User: The target is a GRAM domain-containing protein from Bacillota.

Target sequence: MKSFVCSLCHNGILGGGLYLDSQSLTYKANKLTVDKKYRNLVLPMQEIKEISWKWVVFPIATVNMKNGELYKFVIFNKSRFAKWFQEYSR

Starting minibinder: NEEEFISEKELKEIKEKMQSFQNEVFDEIEEKGDLKKIKRILKKAIKEFKGNKIERKFFKISLKLMANSLPPEFAEIINEILEVFEEVQ

Backbone model:
């Protein structure tokens, strides 16, 4: 399992951690004031269709799920994240 | 005071420098967490991002978001660097 500093883009920028292994990509918010649905967001690897990237001032990943849902994260260490995401997704 | 016009080439160079900086500092934070090395990386970056107003604004915004996203021990260092950066302007 690899961990990364990230923030979830949902009604603002919500600081947290992003945890990656072969089974899932999991976001955990730093603060309990985050809406319950988004405090602990588990995205199964097999349900992720693709990840696309945009840079504004920092790297923003859009995780596109097979069911059409989209999740946007600021992932500060894009290079390290992209490397391990490729490794765990085969 | 003003954001002079900035070429597409100049903006791309700022982006590449920012991405390199973000990867370097977060490689250390996420893998080893050596606070002294992190502080050295950040102090070096102050000198690298003294360019035009757009470059300074991007660096400041990046530091603020970093501090908001990190545990207290890292956030304290980031805020120290932010204060130093604002003093030299």

Advisor: Every structure and binding outcome here comes from prediction, not measurement.

User: Binder Lys15 rests on target Trp55, and binder Leu65 on target Ile13, Phe58, Val74 and Phe76. Does the Lys15Gln/Leu65Asn mutant gain or lose predicted affinity?

Advisor: It loses predicted affinity. Gln15 keeps its contact, but Asn65 reaches only the two phenylalanines. A polar amide probably suits this hydrophobic patch poorly, though neither mutation is isolated.

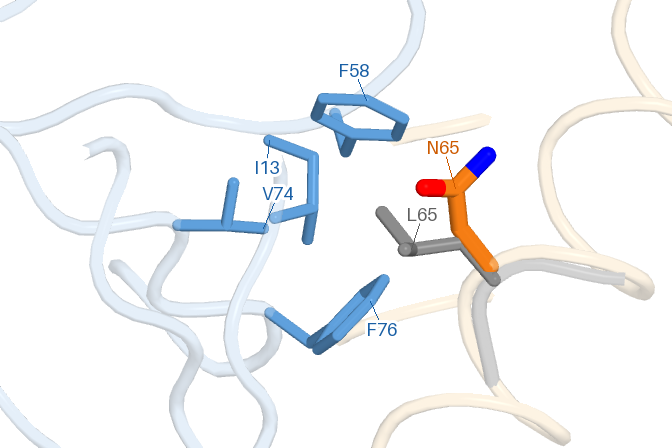
Leu65Asn beside target Ile13, Phe58, Val74 and Phe76, with the old side chain gray, the new orange and target residues blue. Throughout, dashed lines are the polar contacts of just the one model drawn; the text counts only contacts that most of the models share.

User: Binder Met66 touches target Phe76. True or false: Met66Leu and the parent sequence are predicted to bind about equally?

Advisor: False; predicted binding is far worse. No reliable pose emerges, perhaps because branched leucine cannot fit where flexible methionine does.

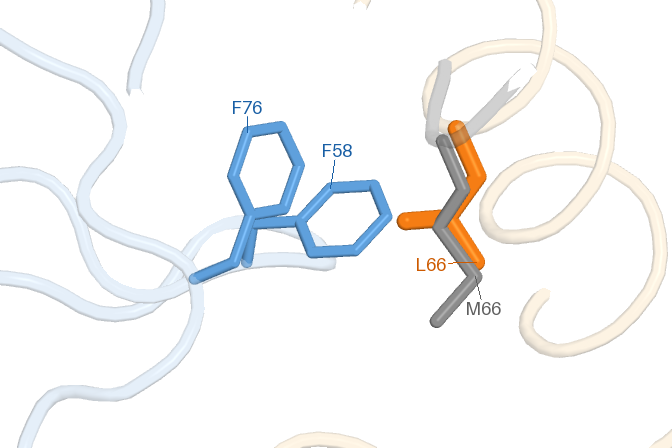
Met66Leu beside target Phe58 and Phe76.

User: Binder Lys15 and Gln19 both touch target Trp55. How does Lys15His/Gln19His affect recognition?

Advisor: Predicted recognition suffers. His15 keeps its contact, while His19 shifts to target Lys78 and hydrogen-bonds to target Ser79. Binder Glu31 stops packing against target Arg80, which may contribute.

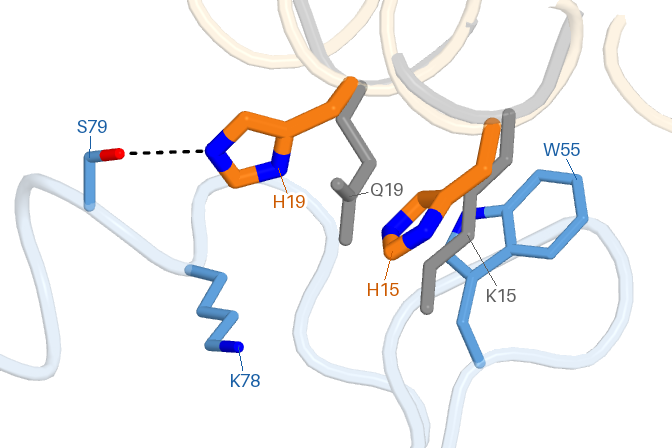
Gln19His and Lys15His with target Trp55, Lys78 and Ser79.

User: Binder Gln22 hydrogen-bonds to the target's Val57 backbone and touches its Phe58. Does Gln22Trp retain, exceed or fall short of the parent sequence's modelled binding?

Advisor: It falls far short, with no dependable placement in the model. Tryptophan is probably too bulky here.

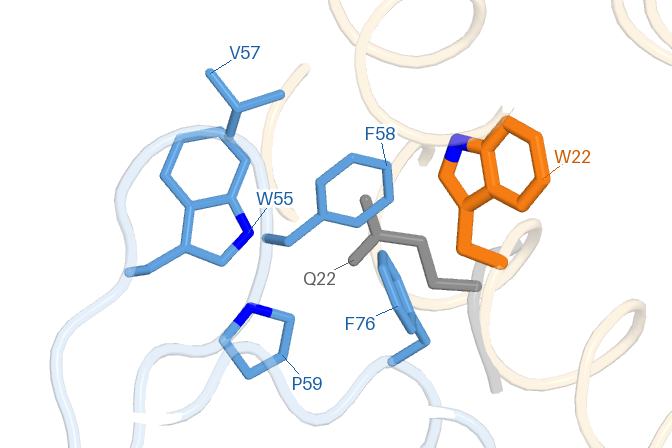
Gln22Trp among target Val57, Phe58, Pro59 and Phe76.

User: Binder Ser69 hydrogen-bonds to target Ser7 and touches target Phe76. Is Ser69Ala, together with Gln22Leu, expected to increase affinity?

Advisor: Yes, an increase is expected, and this becomes the parent sequence. Both new residues touch target Phe76, and Ala69's backbone hydrogen-bonds to target Asn30. Binder Gln19 gains contact with target Pro59 and a hydrogen bond to the target's Phe76 backbone. Modest nonpolar side chains seem to suit this surface, though either mutation could be responsible.

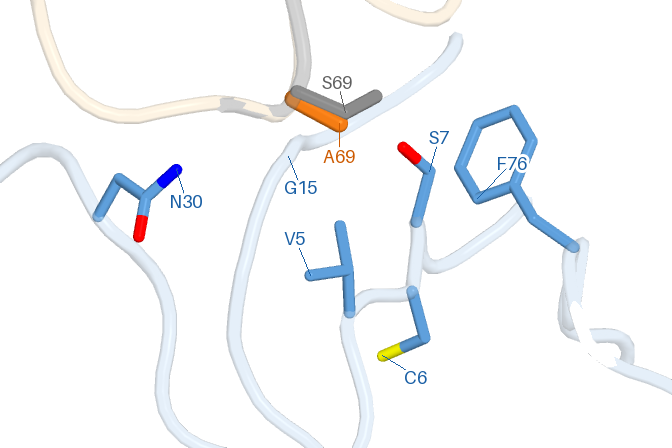
Ser69Ala near target Ser7, Gly15, Asn30 and Phe76.

User: Ala69Gln replaces that alanine beside target Asn30 and Phe76. Is predicted affinity gained or lost?

Advisor: A loss is predicted. Gln69 hydrogen-bonds to the target's Ser7 and Gly15 backbone, but binder Met66 leaves target Phe76. The new bonds apparently cannot repay the disturbed packing.

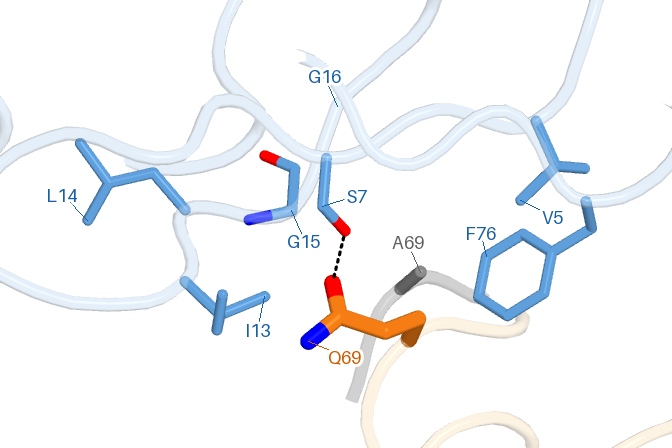
Ala69Gln near target Ser7, Gly15 and Phe76.

User: Binder Lys15 touches target Trp55, and binder Glu31 forms a salt bridge with target Arg80. Claim: Lys15Asp/Glu31Arg leaves predicted binding unchanged. True or false?

Advisor: False; it is predicted to bind far worse. Asp15 keeps its contact, Arg31 has no stable partner, and binder Gln19 loses its newly gained contacts. Putting a positive charge opposite target Arg80 plausibly contributes.

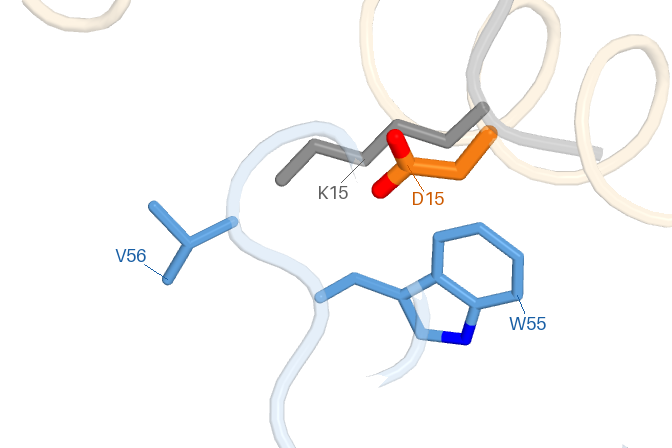
Lys15Asp beside target Trp55 and Val56.

User: Binder Leu22 touches target Phe76, and the binder's own Phe58 lies against target Trp55 and Val57. What does Leu22Val/Phe58Gln do to recognition?

Advisor: Modelled recognition suffers greatly. Val22 reaches target Phe58 and Phe76, but Gln58 makes no lasting contact, and binder Leu65 leaves target Phe76. Losing the aromatic packing is a likely contributor.

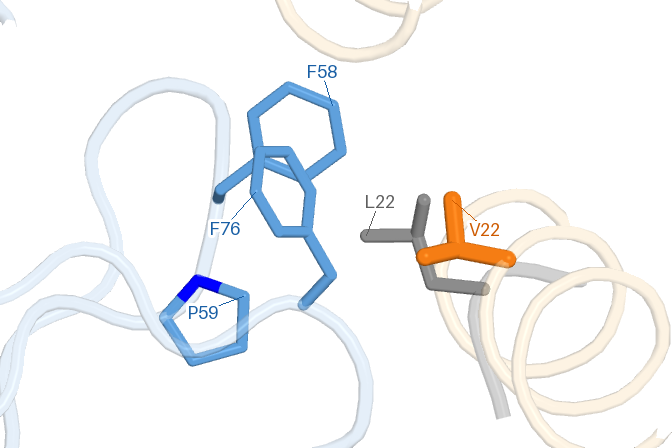
Leu22Val with target Phe58, Pro59 and Phe76.

User: Binder Val25 has no stable target contact, while binder Phe26 touches target Val5, Phe76 and Asn77. Does Val25Leu/Phe26Gly match, exceed or trail the parent sequence?

Advisor: It exceeds it in predicted binding and is carried forward. Leu25 still lacks a stable contact, and Gly26 only grazes target Asn77. However, binder Asn23 and Glu30 gain packing on target Ser79 and Val5 respectively, and binder Ser62 hydrogen-bonds to the target's Val57 backbone. Removing the ring may let the helices settle better, though Leu25 could also matter.

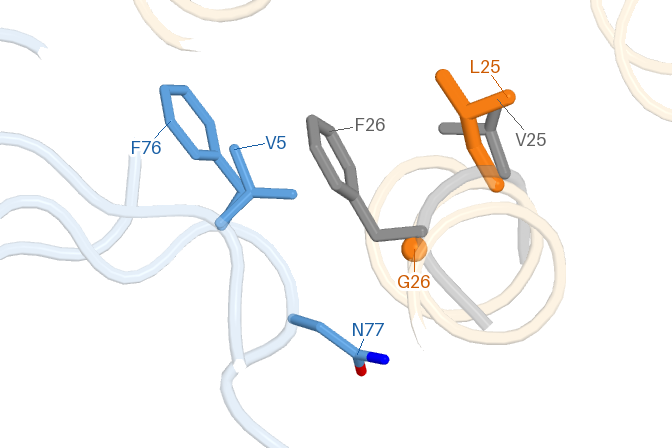
Phe26Gly and Val25Leu with target Val5, Phe76 and Asn77.

User: Binder Lys15 now touches target Trp55 and hydrogen-bonds to its backbone, while binder Gly26 skims target Asn77. Should Lys15Tyr/Gly26Asn raise predicted affinity?

Advisor: No; a large decrease is expected, with no trustworthy pose. Added bulk at either position might obstruct the fit.

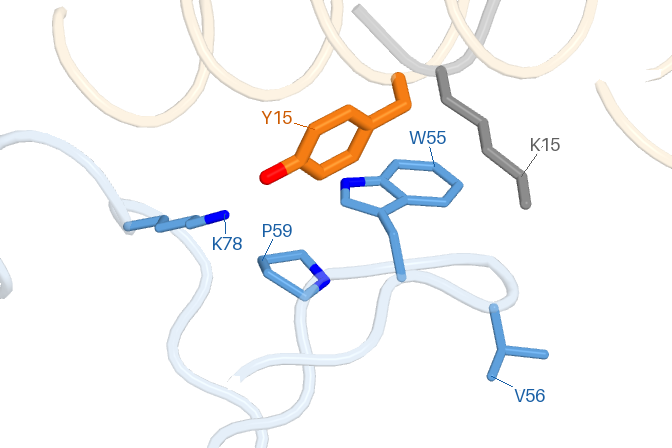
Lys15Tyr, laid onto the earlier design's pose, near target Trp55, Val56, Pro59 and Lys78.

User: Binder Leu65 contacts target Ile13, Phe58, Val74 and Phe76. Tell me whether Leu65Val gains or loses predicted affinity.

Advisor: It gains predicted affinity and becomes the parent sequence. Val65 touches only the two phenylalanines, and binder Gln19 trades a hydrogen bond to target Trp55 for packing. Asn65 had the same partners as Val65, so being nonpolar as well as compact probably matters.

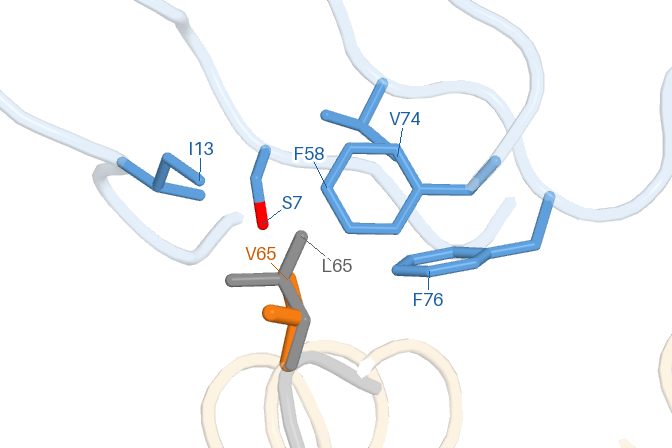
Leu65Val beside target Ile13, Phe58, Val74 and Phe76.

User: Binder Ala69 now sits against target Gly15 and bonds to target Asn30. True or false: Ala69Glu is predicted to bind about as well as the parent sequence?

Advisor: False; computed binding is far worse. Glu69 keeps the glycine contact but loses the hydrogen bond, and binder Ser62 loses its bond to target Val57. This spot seems too tight for a long, charged side chain.

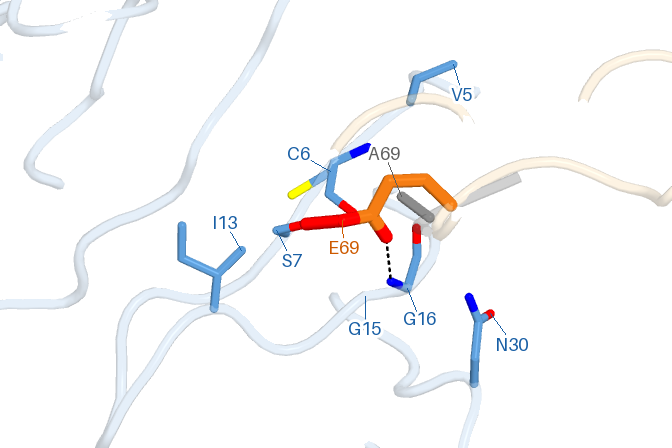
Ala69Glu near target Ser7, Gly15 and Asn30.

User: Binder Leu22 touches target Phe76. Binder Glu30 touches the target's Phe4 and Val5, hydrogen-bonds to its Val5 backbone and Asn77, and pairs with its Arg80. How does Leu22Phe/Glu30Asp change recognition?

Advisor: Predicted recognition drops sharply. Phe22 spreads over target Phe58, Pro59 and Phe76. Asp30 keeps the salt bridge and adds a bond to target Ser3, but loses the asparagine bond and valine packing. Binder Gln19 and Asn23 both leave target Lys78. The shorter acid may lack reach, or the ring may displace the helix.

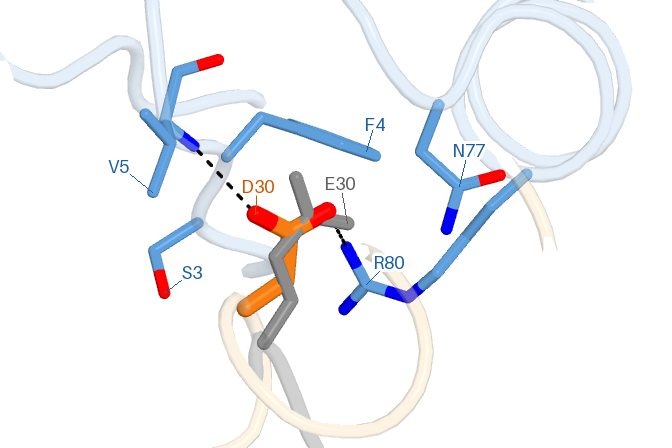
Glu30Asp among target Ser3, Phe4, Val5, Asn77 and Arg80.

User: Binder Val65 rests on target Phe58 and Phe76. Determine whether Val65Ser retains, exceeds or falls short of the parent sequence's predicted binding.

Advisor: It is predicted to fall far short, without a convincing pose. Serine is small but polar, which suggests this patch needs hydrophobic cover.

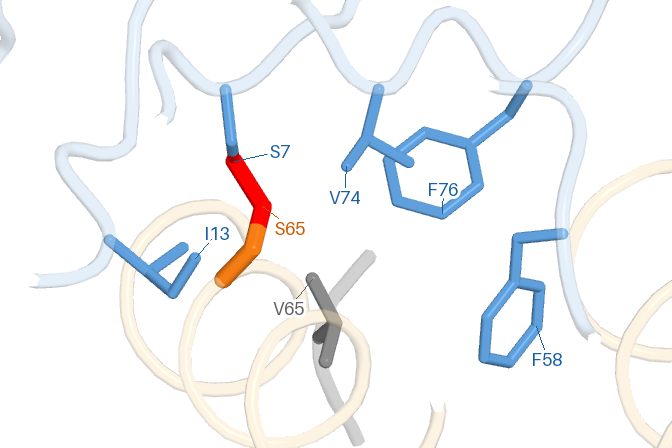
Val65Ser beside target Ile13, Phe58 and Phe76.

User: Binder Gln19 touches the target's Trp55, Pro59 and Lys78 and bonds to its Phe76 backbone. Binder Phe58 touches target Trp55 and Val57. Is Gln19Glu/Phe58Met expected to increase affinity?

Advisor: No; a decrease is expected. Met58 keeps both partners. Glu19 forms a salt bridge with target Lys78 but loses the proline contact and backbone bond, possibly because glutamate lacks glutamine's hydrogen-bond donor.

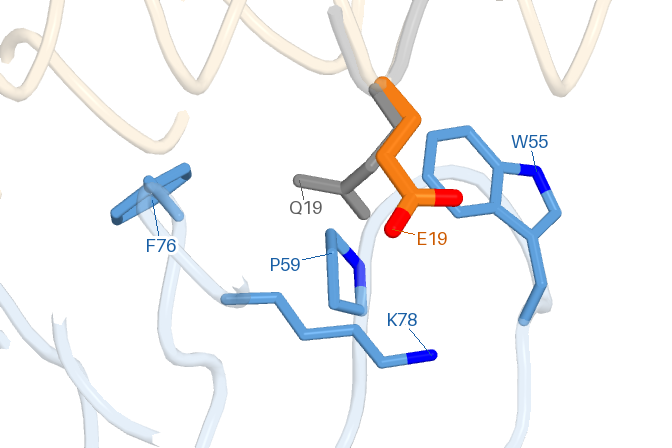
Gln19Glu with target Trp55, Pro59, Phe76 and Lys78.

User: Binder Lys50 lies in a loop without lasting target contact. Does Gln19Glu/Lys50Pro gain or lose predicted affinity?

Advisor: A large loss is predicted. Glu19 touches only target Trp55, binder Ser62 loses its bond, and Pro50 has no stable partner. Proline might distort the loop, but the contacts cannot show that.

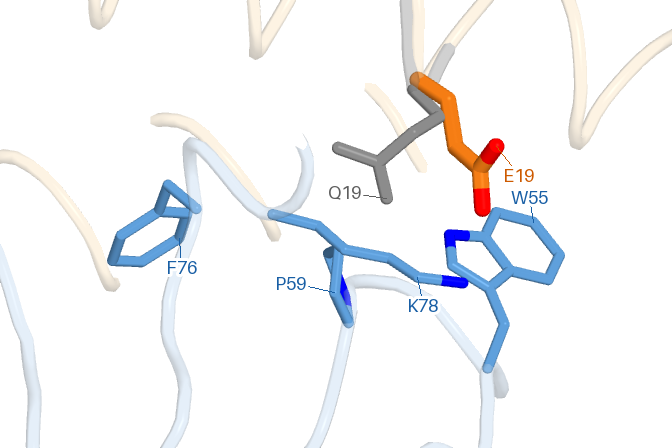
Gln19Glu near target Trp55, Pro59, Phe76 and Lys78.

User: Binder Leu22 meets target Phe76, and binder Glu31 pairs with target Arg80. Claim: Leu22Tyr/Glu31Tyr matches the parent sequence. True or false?

Advisor: False; modelled binding is far weaker, and the pose is uncertain. Crowding would fit the other aromatics at position 22, though removing the salt bridge may also hurt.

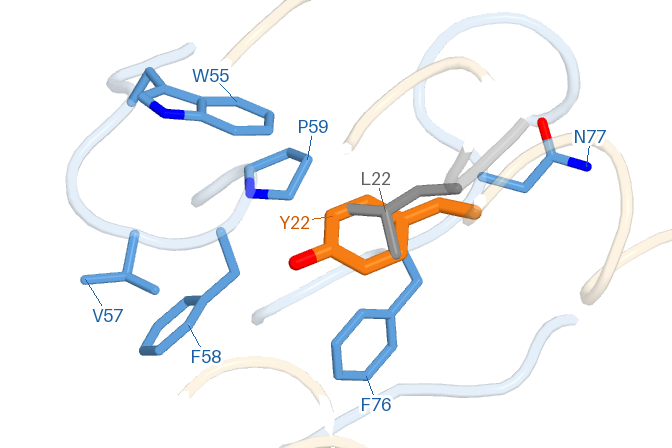
Leu22Tyr among target Phe58, Pro59 and Phe76.

User: Binder Glu30 engages target Phe4, Val5, Asn77 and Arg80, while binder Ala69 meets target Gly15 and Asn30. What effect does Glu30Val/Ala69Gln have on recognition?

Advisor: Predicted recognition suffers badly, leaving no reliable pose. Ala69Gln was already unfavorable alone, and losing glutamate's polar network probably adds to the cost.

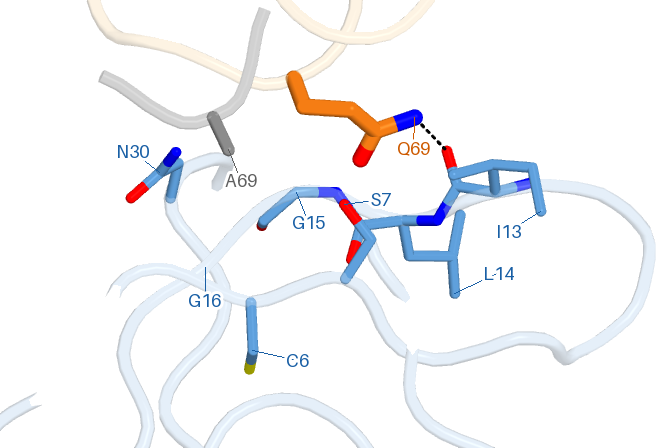
Ala69Gln near target Ser7, Gly15 and Asn30.

User: Binder Ile29 just brushes target Val5, and binder Glu31 pairs with target Arg80. Does Ile29Tyr/Glu31Leu equal, exceed or trail the parent sequence?

Advisor: It trails far behind in predicted binding, with no clear placement. Leucine cannot form the salt bridge, a plausible cause, although tyrosine's bulk may contribute.

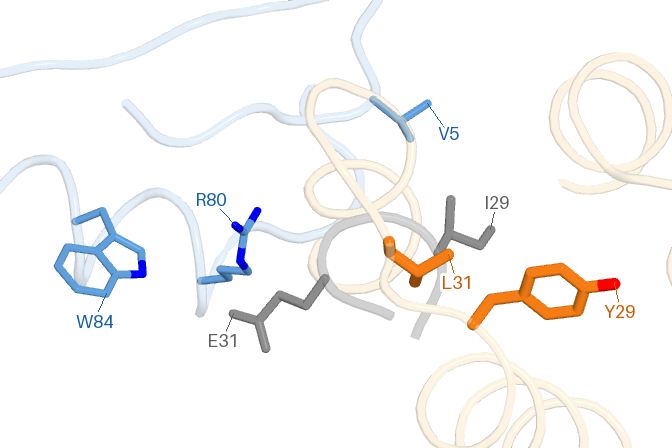
Glu31Leu and Ile29Tyr, laid onto the earlier design's pose, near target Val5, Arg80 and Trp84.

User: Which design is best overall, and what does this target want?

Advisor: The best carries Gln22Leu, Val25Leu, Phe26Gly, Leu65Val and Ser69Ala. Its interface is confidently modelled, and its predicted binding is far better than the starting design's.

Final sequence: NEEEFISEKELKEIKEKMQSFLNELGDEIEEKGDLKKIKRILKKAIKEFKGNKIERKFFKISLKVMANALPPEFAEIINEILEVFEEVQ

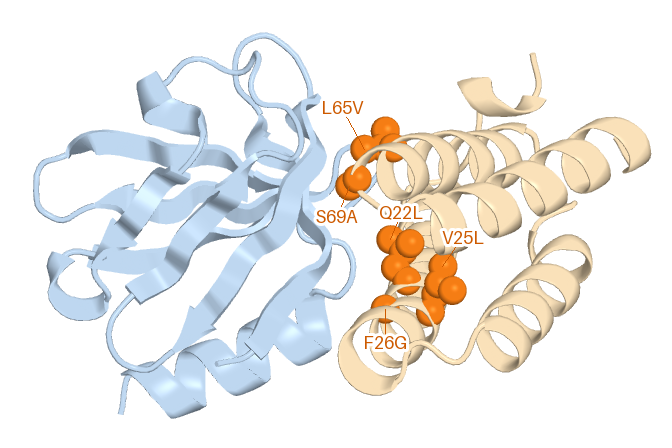
The final complex, with the target pale blue, the binder pale orange and side chains that differ from the start as orange spheres.

The predictions favor nonpolar binder residues of moderate size around target Phe76: Leu22, Val65 and Met66. Binder Lys15, Met18, Gln19 and Phe58 cover target Trp55. Small residues are favored at binder positions 26 and 69, although both arrived alongside another mutation.

On the polar side, they favor binder amides Gln19 and Asn23 bonding to the target backbone, binder Asp27 and Glu30 bonding to target Asn77, and binder glutamates 30 and 31 facing target Arg80.

In the binder, they disfavor polar residues at 65, leucine at 66, long side chains at 69 and aromatics at 22. Replacing Lys15, Gln19, Glu30, Glu31 or Phe58 also looks unfavorable, but that evidence comes only from paired mutations.